# Reshaping an antibody against a FLYWCH-type domain-containing protein

Our target, a FLYWCH-type domain-containing protein from Rotaria socialis: MAAAGASSEDETQSKSPTISFINSQKGKQLLIANEYTFKLNKATTTTKYWKCVVNSCSAKIHTDVNGHLALNIQENVKCNPLECATTYMNVGETYRELKDYTTALTYYQKGLKIREEKLAKNHPDLAVIYHNMSKLYFSTQKYSMAMKYVQQTVEIGQEKLSSTHPHLVEYRETFEKIRKKQ

Our starting antibody Fv: VH: EVQLVESGGDLVKPGGSLKLSCAASGFTFSRWFMSWVRQTPDKRLEWVATITDDGSKTYYPDTVKGRFTISRDNAKNTLYLQMSSLKSEDTAMYYCTREIPYTGKDPVGFGYWGQGTSVTVSS VL: NIMMTQSPSSLAVSAGEKVTMNCKSSQSLLNSKDKINYLAWYQQKPGQSPKLLIYWANIRQSGVPDRFTGSGSGTDFTLTISSVQTEDLAVYYCHQSLSFSSRTFGGGTKLEIK

The two are predicted to dock like this:
Amino acid sequence: MAAAGASSEDETQSKSPTISFINSQKGKQLLIANEYTFKLNKATTTTKYWKCVVNSCSAKIHTDVNGHLALNIQENVKCNPLECATTYMNVGETYRELKDYTTALTYYQKGLKIREEKLAKNHPDLAVIYHNMSKLYFSTQKYSMAMKYVQQTVEIGQEKLSSTHPHLVEYRETFEKIRKKQ
Amino acid sequence: EVQLVESGGDLVKPGGSLKLSCAASGFTFSRWFMSWVRQTPDKRLEWVATITDDGSKTYYPDTVKGRFTISRDNAKNTLYLQMSSLKSEDTAMYYCTREIPYTGKDPVGFGYWGQGTSVTVSS
Amino acid sequence: NIMMTQSPSSLAVSAGEKVTMNCKSSQSLLNSKDKINYLAWYQQKPGQSPKLLIYWANIRQSGVPDRFTGSGSGTDFTLTISSVQTEDLAVYYCHQSLSFSSRTFGGGTKLEIK
């Protein structure tokens, strides 16, 4: 079984979970399985014990020291969807910084789907992920798509943020970069 | 979701006065520049007035300057157009508009439009 | 005062055809500092209020179909509909907004279908 970070697009049937690893913003290794994120809880000379980062989720995974799945533990606990969406955005941002744009887009789309289902159309957290998607599309030279997302970003920012707010300033700067390439 | 509903259009005689209102909903009114645009019977469109989000600045074309006053009440989510010294050429459908996202000091475009209110000036 | 001239004043085409309409300004709409053309396009369907299609000459407003394309710079601008649909029956207006004190519309182009 490959430890890949994108198995959630499969969504059909459970097998052994596909697992992958990323570094958090603080440099700690995280494990991703079944659309959930796990942090290292404990390690021995033979086994790593990972626990879900979402407090409402009690799922645990055990791996060997090389990161291979050592035990399939599945008592699924429902995680708060919006906390999962934040994790997906952060994972996507990590992959974008690593220039793995295909993987980054996959995780942004997972986070976006949840946020669009759960949040009002003008919610500031939608602006954040729209902005990240616009930067990704800009980096892949898909300027028409980049423009569509950054327009939504600025519209939400205009609605929710003061004119001097650092996020709105950044959103407008991104809009200007994309406009110049179109 | 965004709604702009104009009211106060009427038949008036030349020299008369009229105050139009525009009720705004579905967005945070106080964060947006607002404008009035009119359409004359021959279907020409004319910009009439613009007001900043806090109401501190107003702008008019020469054709209405000194006769029309745009204002807003951000507590009531309402835009106004006070018209005086009305002329037959002021006969039009008057639209309330919200400007599209303002990214600087420059006007961009009228992003949302109400249904309009009709003003007829005839003797 | 910036004059905006649209051509043609009207045209009729079949659904699926490509349509091009023009807008000419008496002065350049290109701001030299930001390199933006302050030109917008509006669509007004029968019995409806105008709707913004394109701003800054070539940026589609959110929700506007990809078949609408704005182009041009300076004094000459074009709205293109790549494959006209029956719902595109409307009058199309160009509009300049170079400054807050000067904002003028063209006279419109009436598009008829079938």

The site was largely helical, with Gln158 and Glu159 facing CDR-H1, and Met147, Phe175 and Arg179 facing VL. Numbering runs sequentially along each chain; antibody residues carry VH or VL, and unlabelled residues are the target's. Every structure and binding effect here was computed from modelled interfaces, not measured. Each round tried swaps on the best design so far, the template.

## Round 1: VH R31N, Y102N, P107Q and VL I36S

The predicted effect of these swaps on binding was strongly negative. VH Arg31 had hydrogen-bonded to Gln158, Glu159 and Leu161, the VH Tyr102 backbone had bonded to Arg172, and VL Ile36 had rested on Arg179. VH Pro107 had no lasting contact. The variant found no reliable pose, so we couldn't single out a cause.

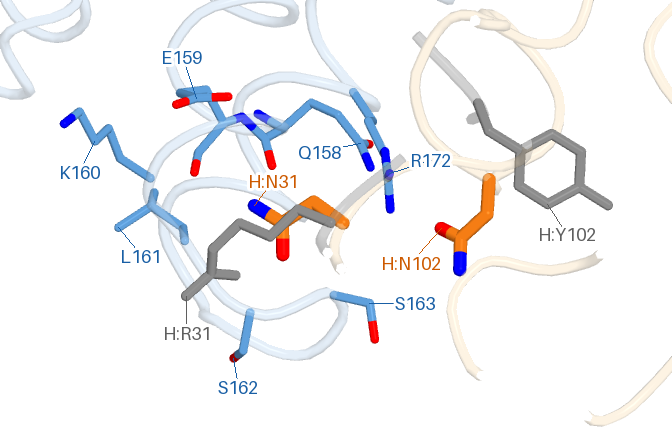
VH R31N and Y102N overlaid on the earlier pose near Gln158, Glu159 and Arg172, with old side chains gray, new ones orange and target residues blue. The close-ups each come from a single predicted structure, whose polar contacts are dashed; the text goes by what most predictions agree on, which may be fewer bonds.

## Round 2: VH P101F

Compared with the template, P101F was predicted to roughly preserve affinity. In CDR-H3, the proline had leaned on Glu155; the phenylalanine met hydrophobic Val154 and Phe175 instead. Glu155 picked up VH Trp32 and a salt bridge with VH Arg98. These sensible-looking contacts brought no clear gain, and we kept the proline.

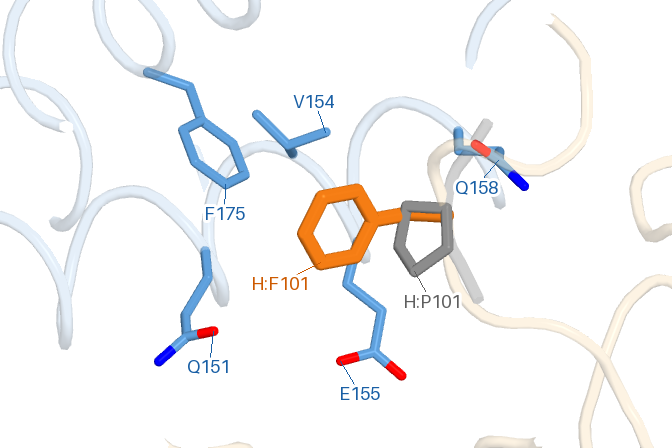
VH P101F beside Val154, Glu155 and Phe175.

## Round 3: VL D34S and Q61R

Under these swaps, predicted binding was much better. In CDR-L1, VL Asp34 had only grazed Arg179, whereas the serine's backbone hydrogen-bonded to it. VL Arg61, like the glutamine, just brushed Gln151 and Glu155. Elsewhere, VH Trp32 and VH Arg98 engaged Glu155, and the VH Pro101 backbone bonded to Arg172. Added positive charge perhaps suited the nearby glutamate, but neither swap was tested alone. This became the template.

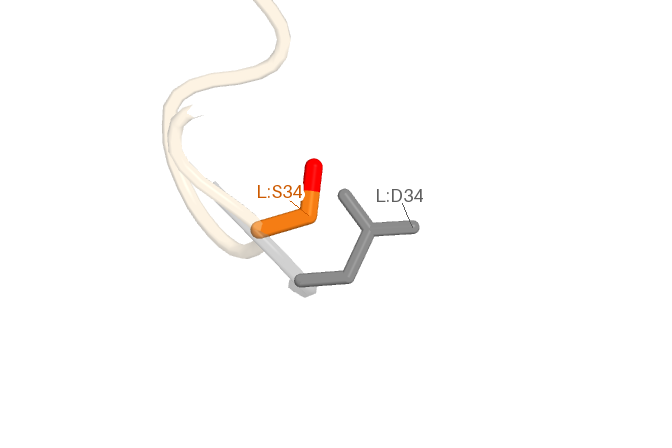
VL D34S, with no target residue close enough to draw.

## Round 4: VH R31N and VL S34D, Y55R, R60D

This mutant was expected to bind far less avidly than the template. VL Tyr55, in the framework, had bonded to Gln151 and lain against Phe175, a dual role suited to tyrosine. The backbones of VL Ser34 and VL Arg60 had held Arg179 and Gln151, and VH Arg31 had reached Leu161. With all four replaced, no dependable pose emerged.

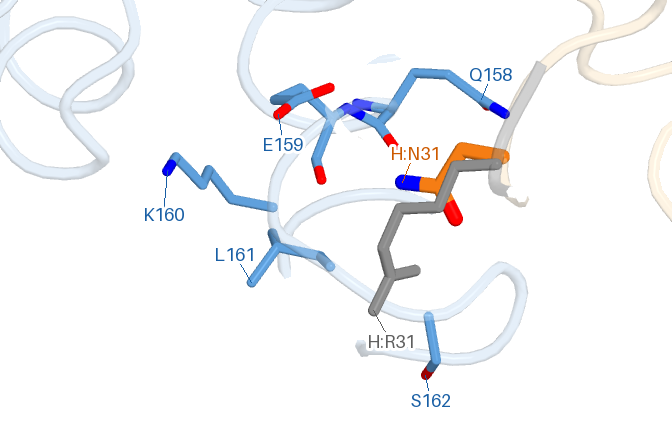
VH R31N overlaid on the earlier pose near Gln158, Glu159 and Leu161.

## Round 5: VH P101F, T103S and VL S34K, F100G

The computed effect on binding was about neutral. VH Phe101 traded the proline's Gln158 packing and Arg172 bond for a backbone bond to Gln158. VH Ser103 kept the threonine's Phe175 contact and added a bond to Glu176, while VH Arg31 lost packing. VL Lys34 retained the Arg179 backbone bond, which evidently didn't require serine. Neither residue at VL 100 made steady contact. The template stayed.

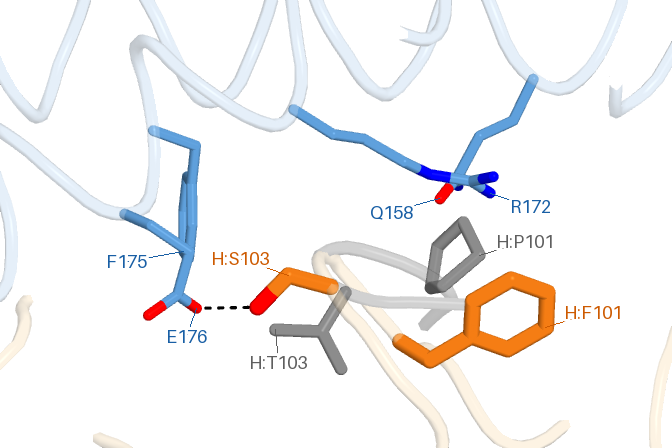
VH P101F and T103S among Gln158, Arg172, Phe175 and Glu176.

## Round 6: VH W32Y and VL Y55D

Relative to the template, this pair was predicted to reduce affinity sharply. VH Trp32 had spread across Glu155, Gln158 and Glu159, hydrogen-bonding to the last. Tyrosine offered a smaller ring, and aspartate at VL 55 offered none to Phe175. Either loss might explain why the pose became uncertain.

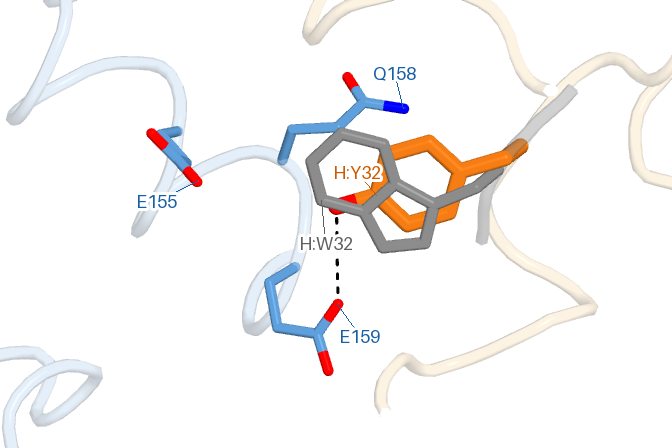
VH W32Y beside Glu155, Gln158 and Glu159.

## Round 7: VL I59K and R61Y

With these CDR-L2 swaps, modelled binding was worse. VL Lys59 still lay against Met147 and Arg179, and VL 61 stayed peripheral. However, VH Arg98 lost its salt bridge, and Gln151 lost bonds to VH Tyr102, which shifted to Glu155, and VL Ser62. A lysine beside Arg179 may have been unwelcome, though it wasn't tested alone.

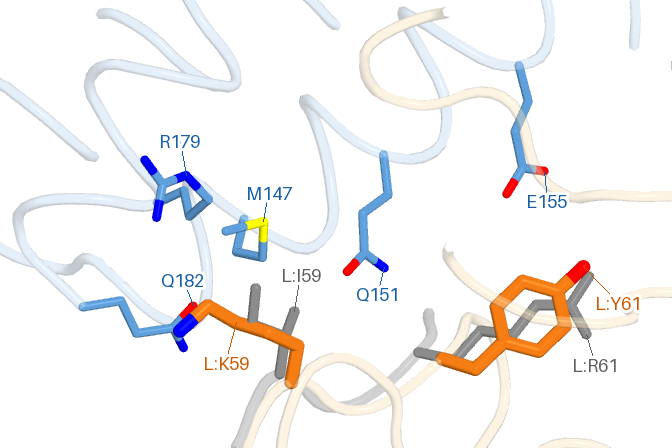
VL I59K and R61Y near Met147, Gln151, Glu155 and Arg179.

## Round 8: VH W32V and Y102S

The double mutant was expected to bind much less avidly than the template. There, VH Tyr102 had bonded to Gln151 and nestled against Val154 and Phe175, while VH Trp32 had covered Glu155, Gln158 and Glu159. Valine and serine probably couldn't cover those surfaces, but no trustworthy pose remained to show it.

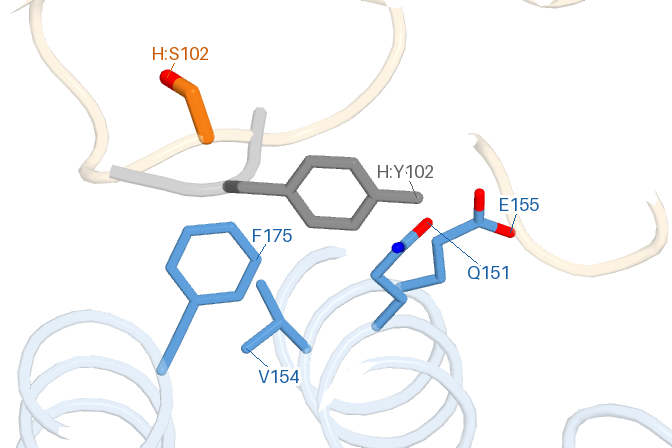
VH Y102S near Gln151, Val154, Glu155 and Phe175.

## Round 9: VL I59V

The predicted effect of I59V on binding was negative. Isoleucine had spanned Met147 and Arg179; valine, one carbon smaller, reached only Met147. VH Tyr102 also lost its Gln151 bond and took over the Arg172 bond from VH Pro101. This single swap suggested that isoleucine's reach mattered.

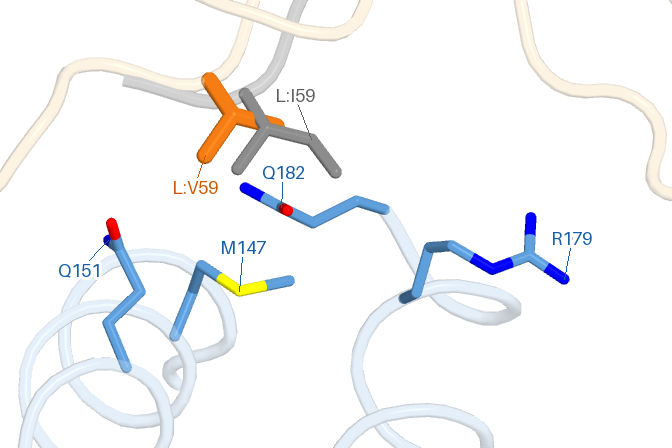
VL I59V with Met147 and Arg179.

## Round 10: VH R31K, I100V, Y102F and T103V

Compared with the template, this set was predicted to enhance affinity. VH Lys31 kept contacts with Gln158, Glu159 and Leu161, though fewer than arginine had. VH Phe102 gave up the tyrosine's Gln151 bond and packing, and its backbone bonded to Gln158 and Arg172. VH Val103 added Arg172 to the threonine's Phe175 contact, plausibly because a methyl suited that surface better than a hydroxyl. VH 100 stayed out of steady contact. The credit belonged to the group, which became the template.

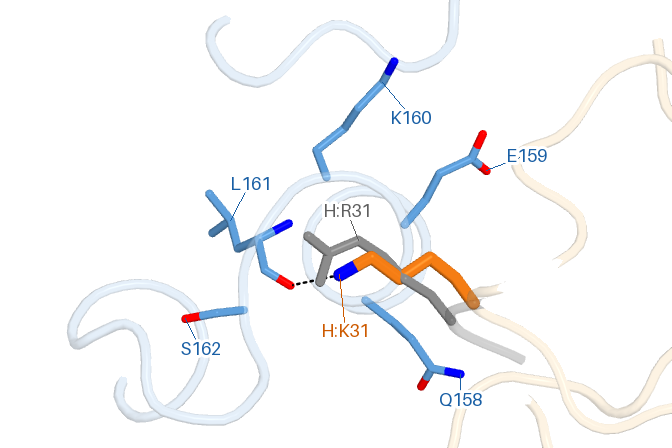
VH R31K beside Gln158, Glu159 and Leu161.

## Round 11: VH F27T, K31D, V103W and Y112H

Under these swaps, computed binding was far worse. VH Thr27 gained a bond to Glu159, and VH Trp103 extended to Val154. But VH Asp31 lost all the lysine's contacts, perhaps repelled by Glu159, and VH His112 lost the tyrosine's bond to Glu155. VH Thr28 also let go of Glu159. The losses apparently outweighed the gains.

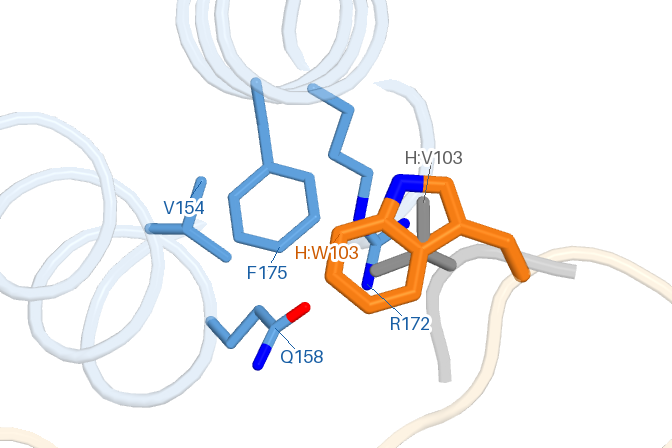
VH V103W near Val154, Arg172 and Phe175, with the old binder overlaid on the new pose.

## Round 12: VH V103T and VL R61Q

This double reversion was expected to bind less avidly than the template. VH Thr103 merely skimmed Arg172, where valine had pressed on both it and Phe175, although VH Phe102 now met Val154 and Phe175. VL 61 remained marginal, but VL Ser62 lost its bond to the Lys148 backbone. Either reversion could have been responsible.

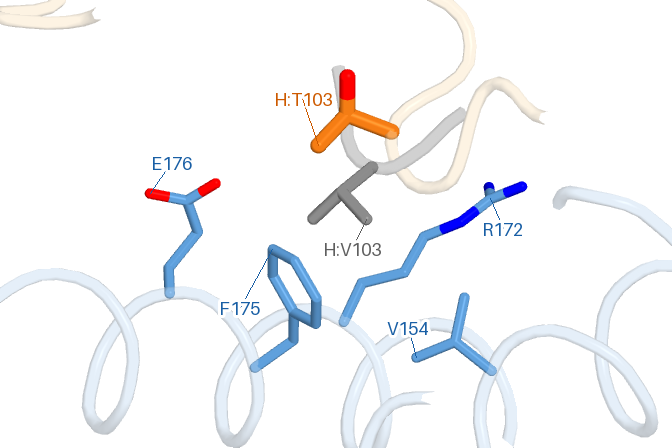
VH V103T near Arg172, Phe175 and Glu176.

## Round 13: VH P101A

The modelled effect of P101A on binding was positive. Alanine kept the proline's contacts with Val154 and Glu155 and added Gln158. Opening the proline ring may have let the loop settle closer to the helix. This became the template.

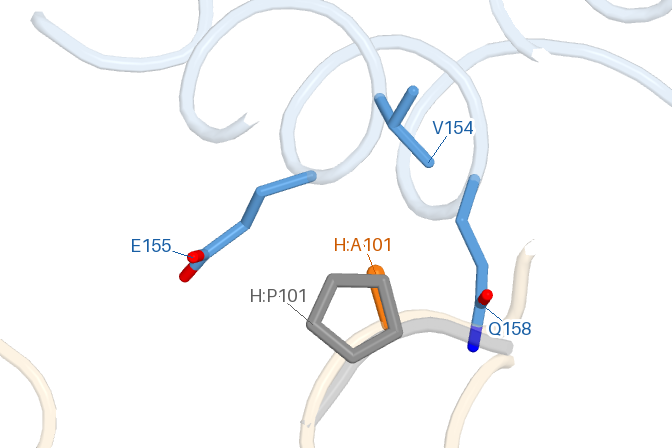
VH P101A against Val154, Glu155 and Gln158.

## Round 14: VH K31R, A101L, F102Y and D106A

Against the template, these swaps were predicted to reduce affinity greatly. VH Arg31 lost the lysine's packing on Glu159, and VH Leu101 hardly met Val154 and Gln158, where alanine had sat snugly. VH Tyr102 kept both backbone bonds, and VH 106 had no steady contact either way. Leucine may have fitted poorly, but bulk alone was a doubtful explanation, since phenylalanine had been tolerated there in earlier templates.

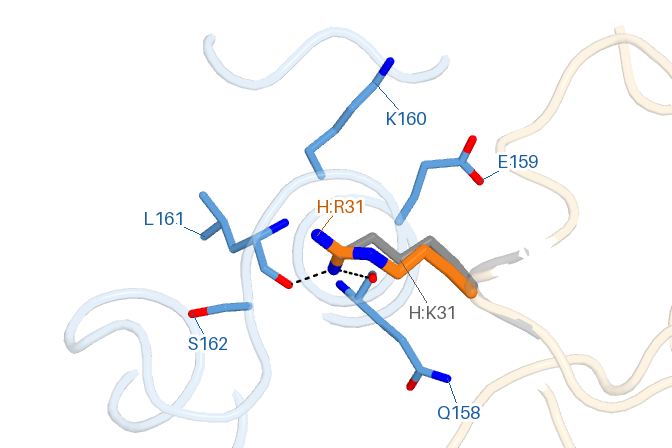
VH K31R near Gln158, Glu159 and Leu161.

## The resulting design

The best design came from round 13, carrying VH R31K, I100V, P101A, Y102F and T103V with VL D34S and Q61R. It had a confidently modelled interface and was predicted to bind far better than the start.

Its sequence: VH: EVQLVESGGDLVKPGGSLKLSCAASGFTFSKWFMSWVRQTPDKRLEWVATITDDGSKTYYPDTVKGRFTISRDNAKNTLYLQMSSLKSEDTAMYYCTREVAFVGKDPVGFGYWGQGTSVTVSS VL: NIMMTQSPSSLAVSAGEKVTMNCKSSQSLLNSKSKINYLAWYQQKPGQSPKLLIYWANIRRSGVPDRFTGSGSGTDFTLTISSVQTEDLAVYYCHQSLSFSSRTFGGGTKLEIK

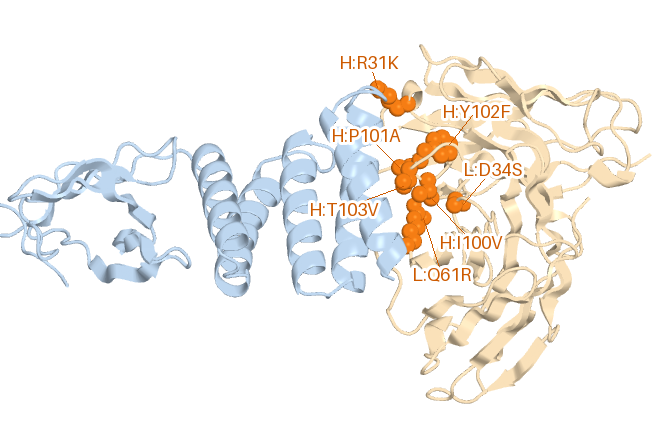
The final complex, target pale blue and binder pale orange, with side chains changed from the start as orange spheres.

## What this target wanted

Along Glu155, Gln158 and Glu159, the predictions favored a long, basic residue at VH 31, broad VH Trp32, and polar partners in VH Thr28, Arg98 and Tyr112. At the CDR-H3 tip, they favored alanine at VH 101, an aromatic at VH 102 with its backbone bonding to Gln158 and Arg172, and valine at VH 103 against Phe175.

Around Met147, Gln151, Phe175 and Arg179, the favored design kept VL Ile36, Tyr55, Trp56 and Ile59, with backbone bonds from VL Ser34 and Arg60. VL Arg61 accompanied the gains, though its contacts didn't explain them.

The predictions argued against shortening VL Ile59. Less certainly, because those swaps came in groups, they argued against short polar residues at VH 31 or VH 102, smaller ones at VH 32, and charge at VL 55.